Client: The target is a carbonic anhydrase from Mycobacterium, possibly a single domain of it. The site is mostly loops, including a proline-rich stretch, with charged residues nearby.

Target sequence: MHKAEFLNRVVGRRRMLALAGLGVAATAVPRAAAAPDIPPASYDAMLLMCIDPRFVHPTNEYMLGRGLVNRYSQFALAGAAAGAVSQHWEAWHNTFWDNLAASIELHSINGVVVVNHRDCGAVQIAYGPDAISTPERETATHERILGTFREEALRRHPGIDVETWLMALDGSVEQIGPRSL

Starting minibinder: HHHHEQELEDRKLFLKGLKFLKKKFKQLQDNLKALKKFLKKHKGSISDDQKDEAKAQIDNAKRRMRRVKRRTKEFIKEYKEKMKAYKKKSHHQ

Backbone model:
């Protein structure tokens, strides 16, 4: 009963049959009359982050500290914004931008939160070792990447919120480019 | 010619963004109404946890509506500043 109630609450109306069809053997076990469902909420954001394992927990902690528990979806892409805009990763661009467009429609999000990070291997691959060889060069590189991302996101989706952040190895973040809205 | 084409494109993007922001505000407003109706309709039949969750979602919707209003004002301001810049360029040509 508790598990079935949780699934009903999390999945929403359209997907409940698919989860039941995934072989919940006790689907015929009646529960007590289901508590009425809270109307589906819209969601706050899509998070674009890197695939770097060192930053999975710190990035999710950052989103938790913002009060966004259960209010964001996650897209992990090597280099985060770099995977969406760099010439080196051109093959990935449409996948990311199409997923963002889908989330805007399906989840009614306000915007996208991009968290690039320091010591990023994918940024080094795409822009060369000198791009991240000093903290100052690294910041400048991410400023260019995130600025390009912001321009492209707003060109595709004028009016969307676009947040661009750079996370250090200790998990602290700094705002990059124009102030967040 | 180049500035005129860019001005037309900026106007198209502005109108599209304004439509998006208006739609977002209405979606949040409708969500807020549905949450309030849910609480009123089910006050005697839902748990305290469900009441707390619905109230948290109401607060979230109100916060996001304020954010959309702020983004809309800034979006309009940004557009007006672009149009002023185009006006200055046309006076020099």

How do they meet?

Consultant: The structures are computed, and every verdict here rests on a prediction rather than a measured affinity. The binder's first helix runs from target Pro158 and Gly159 to the target loop spanning Pro36 to Pro39. Its second helix presents arginines to target Asp44, Asp161 and Glu163. This design is the current lead, and each edit is made on the lead of the moment.

Client: Good or bad for binding: R64K with R71T?

Consultant: Bad, by prediction. On the second helix, binder Arg64 hydrogen-bonds to target Ser42, Asn110 and the backbones of Tyr43 and Ser108. Lysine gains a salt bridge to target Asp44 but keeps only the Ser42 hydrogen bond, probably because it lacks arginine's broad array of donors. Binder Arg71 only grazes the target, while threonine rests on target Leu181. Either edit could contribute to the loss.

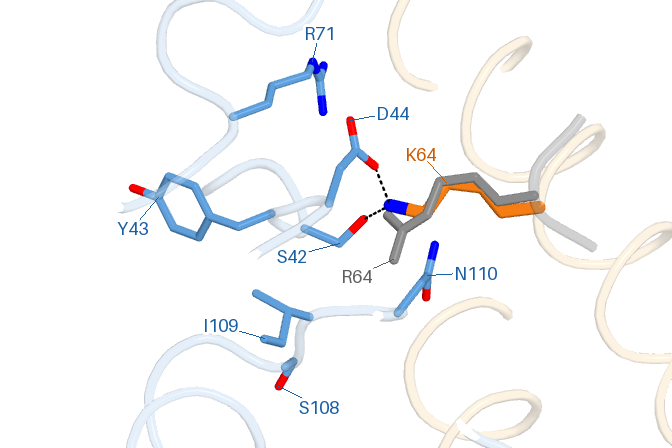
R64K near target Ser42, Asp44 and Asn110, with the old side chain gray, the new one orange and target residues blue. Each close-up shows one of several predicted models, with close polar atoms joined by dashes; only those that persist from model to model count as bonds in the text.

Client: Would a design with F38E and R64E outcompete the current lead?

Consultant: No, it is predicted to lose. Binder Phe38, on the first helix, covers target Pro36 through Pro39, whereas glutamate reaches only Ile38. Binder Glu64 retains a hydrogen bond to target Asn110 but puts negative charge beside target Asp44. Both lost packing and repulsion are plausible causes.

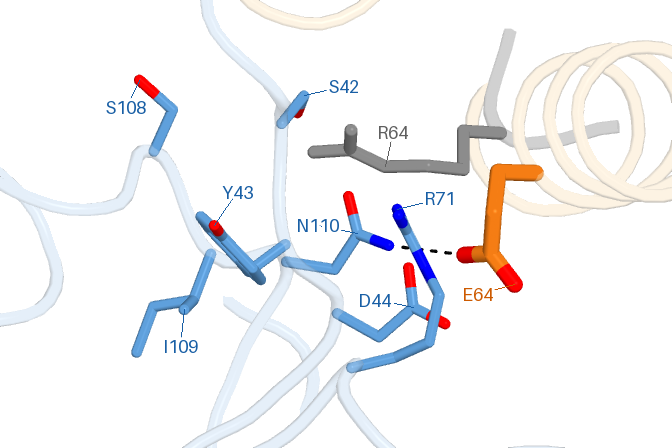
R64E with target Ser42, Asp44 and Asn110.

Client: Does L35F reduce binding?

Consultant: Yes, predicted binding falls sharply. Binder Leu35, on the first helix, sits against target Pro39; phenylalanine meets target Ile38 and Ala41 instead. Binder Gln57 gains contacts, but binder Phe38 leaves target Pro36, and binder Asn60 loses its hydrogen bonds to target Asp44 and Arg71. In this setting, the larger ring seems to shift the fit along the loop.

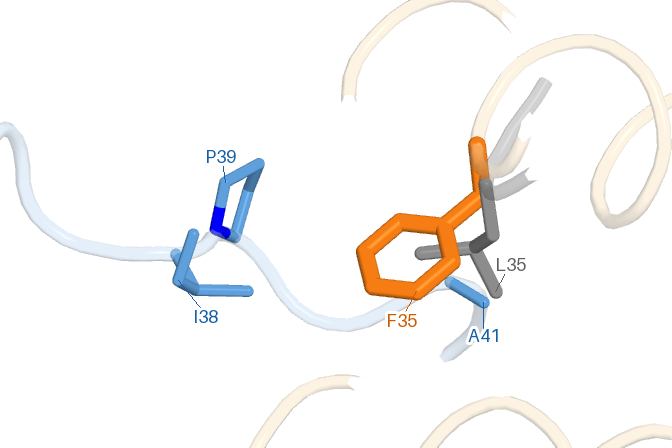
L35F with target Ile38, Pro39 and Ala41, the old binder laid onto the new pose.

Client: How does G17I stack up against the current lead?

Consultant: Far behind in predicted binding. Binder Gly17, on the first helix, just brushes target Pro158 and Gly159. With isoleucine, the binder cannot be placed reliably. My inference is that a branched side chain has no room where the helix passes this loop.

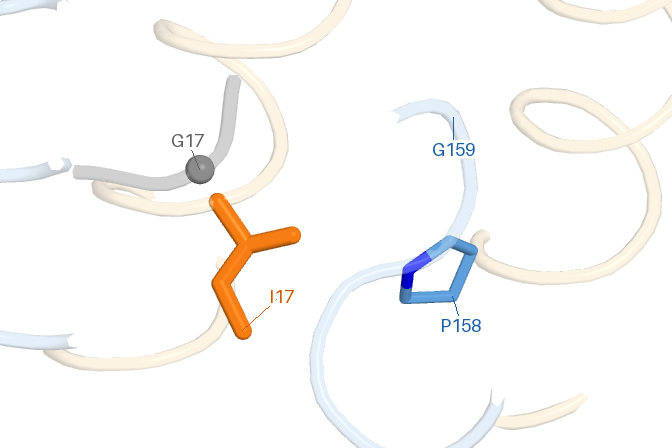
G17I with target Pro158 and Gly159.

Client: Is F38Y bad news for binding?

Consultant: Neither good nor bad, as modelled. Tyrosine preserves the binder ring's packing across target Pro36 through Pro39 and adds a hydrogen bond to the Pro36 backbone. That bond may merely repay the cost of taking the hydroxyl out of water. The current lead keeps Phe38.

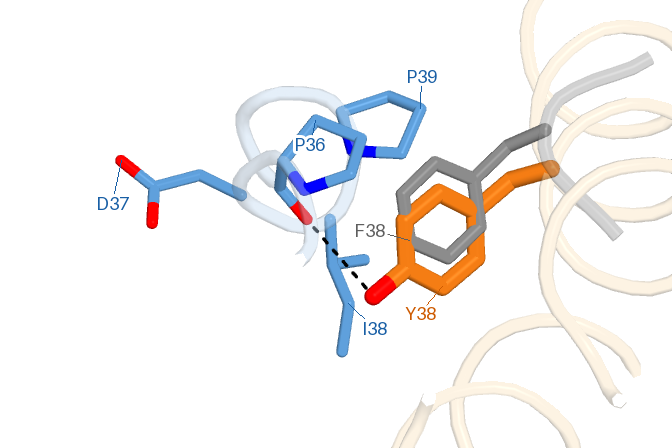
F38Y with target Pro36, Asp37, Ile38 and Pro39.

Client: L13I together with R71E: good or bad?

Consultant: Very bad for predicted binding. Binder Leu13, on the first helix, rests on target Pro158, and binder Arg71 lies loosely near target Asp161 and its neighbours. The edited design has no dependable bound arrangement. Glutamate might repel Asp161, but this pair alone cannot show which edit is responsible.

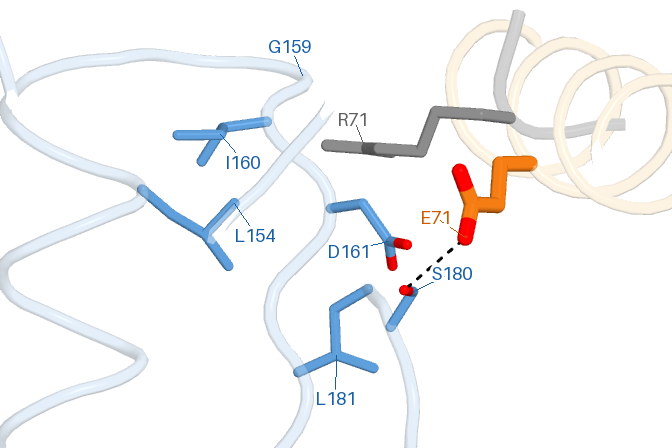
Binder R71E with target Leu154, Ile160, Asp161 and Leu181.

Client: Would L21V outcompete the current lead?

Consultant: No, it is expected to lose. On the binder's first helix, leucine and valine both touch target Gly159, though binder Asn60 loses its hydrogen bonds farther away. Valine is shorter and less suited to helices, which may matter, but the local contacts don't explain the drop.

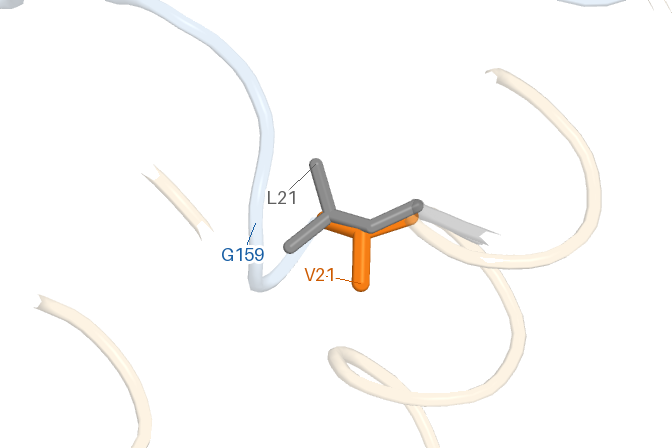
L21V with target Gly159.

Client: Does L21D with H42R reduce binding?

Consultant: Yes, greatly, according to the prediction. Binder Leu21 touches target Gly159, and binder His42, late in the first helix, touches target Pro36. No trustworthy complex emerges after the edits. Burying aspartate's charge against an uncharged loop could be costly, although the arginine may also contribute.

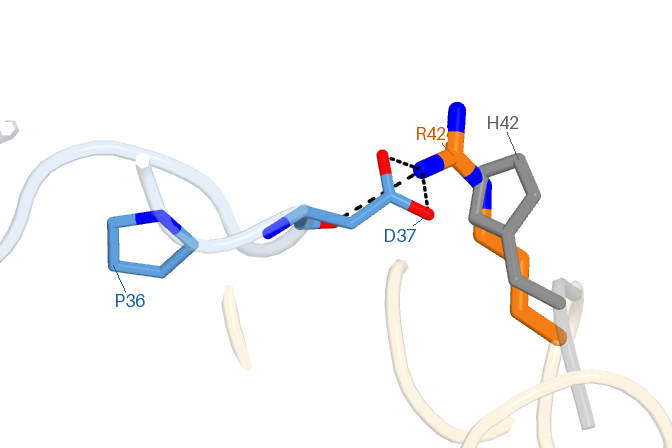
H42R with target Pro36 and Asp37.

Client: How does G17M compare with the current lead?

Consultant: Far behind on computed binding. Glycine's light contact with target Pro158 and Gly159 again gives way to an uncertain placement. Flexible methionine fares as poorly as branched isoleucine, which suggests that bulk itself is the problem at binder position 17.

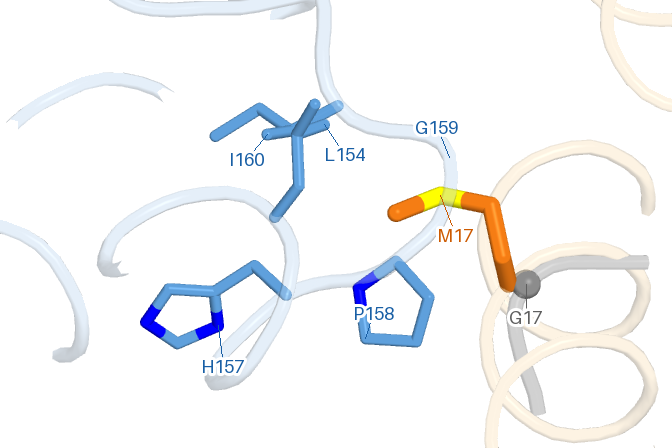
G17M laid onto the earlier design's pose, with target Leu154, Pro158, Gly159 and Ile160.

Client: Is R63Q bad news?

Consultant: Yes, predicted binding weakens. Binder Arg63, on the second helix, forms a salt bridge with target Asp44, while neutral glutamine finds no lasting partner. Other contacts shuffle too, but losing that charge pair is the simplest reading.

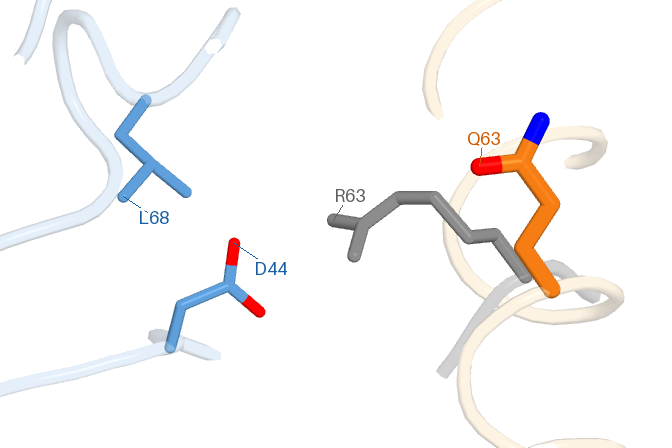
R63Q with target Asp44 and Leu68.

Client: Good or bad for binding: Q27E?

Consultant: Good, the prediction says, so Glu27 joins the current lead. This first-helix position only skims target Ser108 before and after. Elsewhere, binder Gln57 settles on target Ala41, and binder Asn60 trades its hydrogen bonds for packing against target Arg71. These contacts don't clearly explain the gain. They do suggest that the Asn60 hydrogen bonds, also lost in several weaker designs, are dispensable.

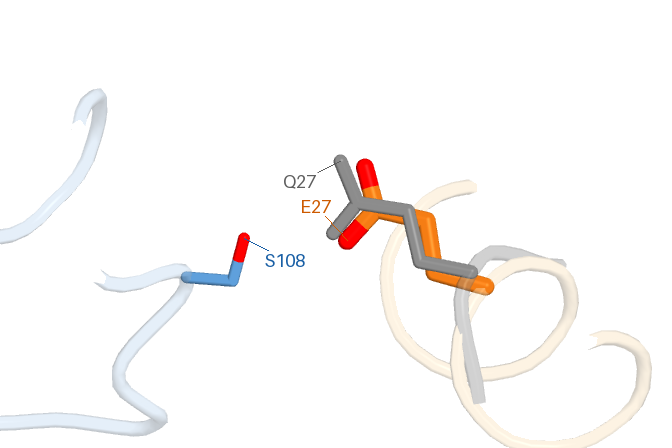
Q27E with target Ser108.

Client: Would N31E with L35F outcompete the current lead?

Consultant: Yes, it is predicted to, and both edits carry forward. On the first helix, binder Asn31 hardly reaches target Pro39 and Pro40. Glutamate lies against target Ala41 and Ser42, hydrogen-bonding to the serine's side chain and backbone. One helical turn away, binder Phe35 spans target Ile38 through Ala41, where leucine meets only Pro39.

L35F alone does badly on the starting design, so Glu31 may hold the loop where the ring can fit it. Binder Glu27 is also present now, however, and N31E is not isolated.

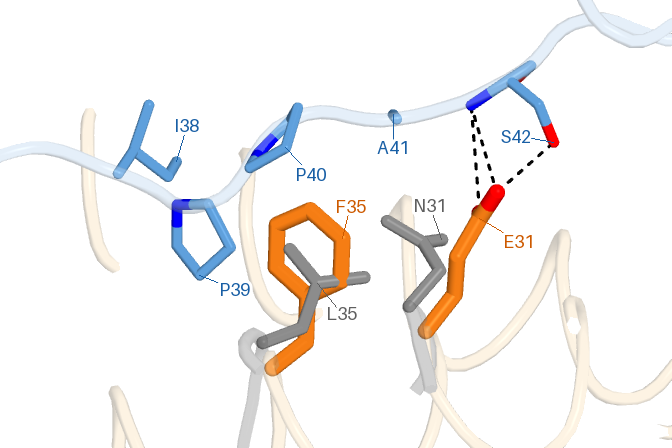
N31E and L35F with target Ile38, Pro39, Pro40, Ala41 and Ser42.

Client: Does L13I with F20N reduce binding?

Consultant: No, predicted binding holds, and the current lead stays. Binder Ile13 keeps the contact with target Pro158 and adds target Arg155. Along the same helix, binder Asn20 exchanges phenylalanine's packing on target Gly159 for a hydrogen bond to the Pro158 backbone. Tolerance of isoleucine here points toward R71E as the earlier culprit, though the backgrounds differ.

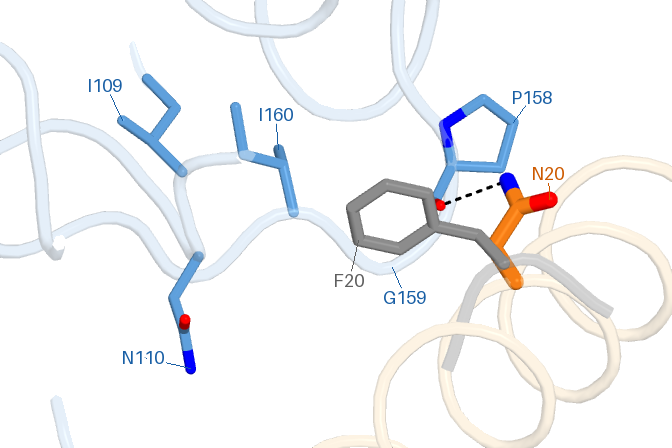
F20N with target Pro158, Gly159 and Ile160.

Client: How does S45E stack up?

Consultant: Roughly level in modelled binding, so it is not kept. Position 45 lies in the loop between the binder's helices, and both serine and glutamate make only glancing contact with target Pro36. The added charge apparently has little to engage or disturb.

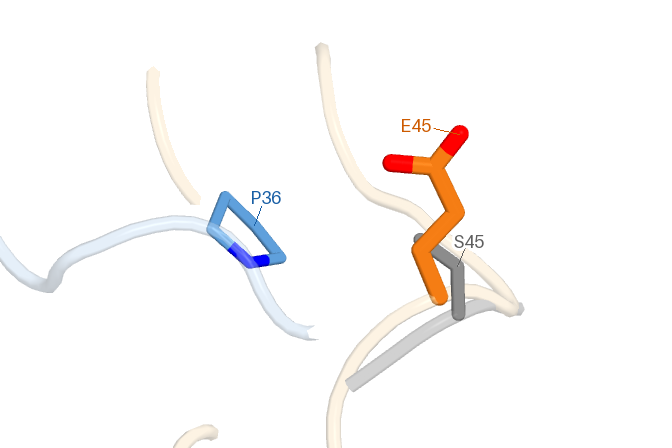
S45E with target Pro36.

Client: Is E31H bad news for binding?

Consultant: Yes, it is expected to weaken it. Histidine still lies against target Ala41 and Ser42 but lacks glutamate's hydrogen bonds to the serine. Binder Phe35 also loses target Ile38 and Ala41, and binder Gln50 loses its bond to the target Pro36 backbone. Hydrogen bonds gained elsewhere don't appear to compensate. This supports the idea that binder Glu31 helps seat the neighbouring ring.

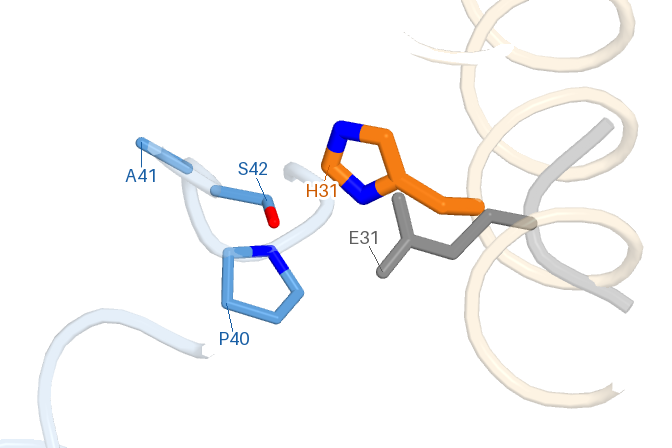
E31H with target Pro40, Ala41 and Ser42.

Client: Good or bad on the current lead: F38Y?

Consultant: Neither, by prediction, so Phe38 stays. The binder's tyrosine keeps target Ile38 and Pro39 and swaps Pro36 for Asp37, while binder Gln50 loses its backbone hydrogen bond to the target. Either aromatic ring seems adequate here.

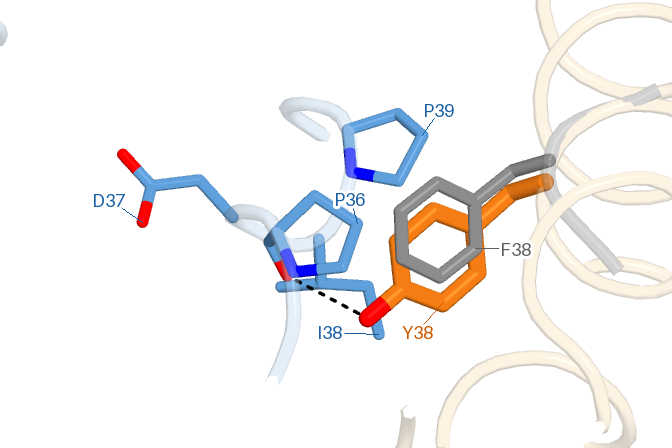
F38Y with target Pro36, Asp37, Ile38 and Pro39.

Client: Which design is best overall?

Consultant: The one carrying Q27E, N31E and L35F. Its predicted binding is far better than the starting design's, and its interface is modelled with confidence.

Final sequence: HHHHEQELEDRKLFLKGLKFLKKKFKELQDELKAFKKFLKKHKGSISDDQKDEAKAQIDNAKRRMRRVKRRTKEFIKEYKEKMKAYKKKSHHQ

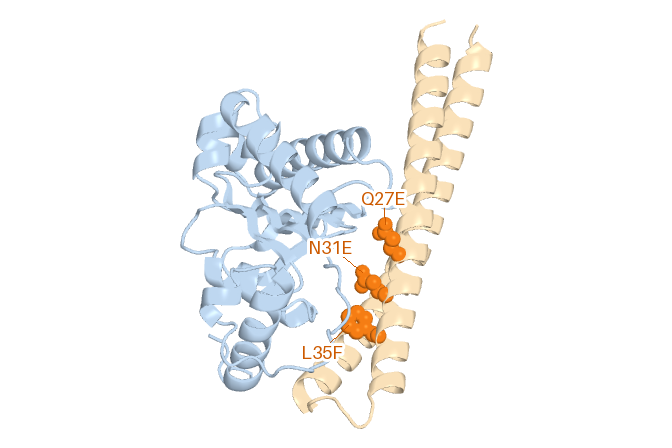
The whole final complex, with the target pale blue, the binder pale orange and the side chains that differ from the start as orange spheres.

Client: What does this target want from a binder?

Consultant: The predictions favor aromatic rings along the target's proline-rich loop: phenylalanine or tyrosine at binder position 38, and Phe35 when accompanied by Glu31, which hydrogen-bonds to target Ser42. They also favor binder Glu27, for unclear reasons.

On the second helix, they favor Arg63 for pairing with target Asp44, and probably Arg64 for its hydrogen-bond network. Binder Arg67 bridges to target Asp161 and Glu163, though no edit tests it. Beside target Pro158 and Gly159, they favor binder Gly17 and Leu21, while binder positions 13 and 20 appear more forgiving, as does loop position 45.

They argue against bulk at binder position 17, valine at 21, histidine at 31 and glutamine at 63. Acidic side chains at binder positions 21, 38, 64 and 71 also look risky, though that evidence comes only from paired edits.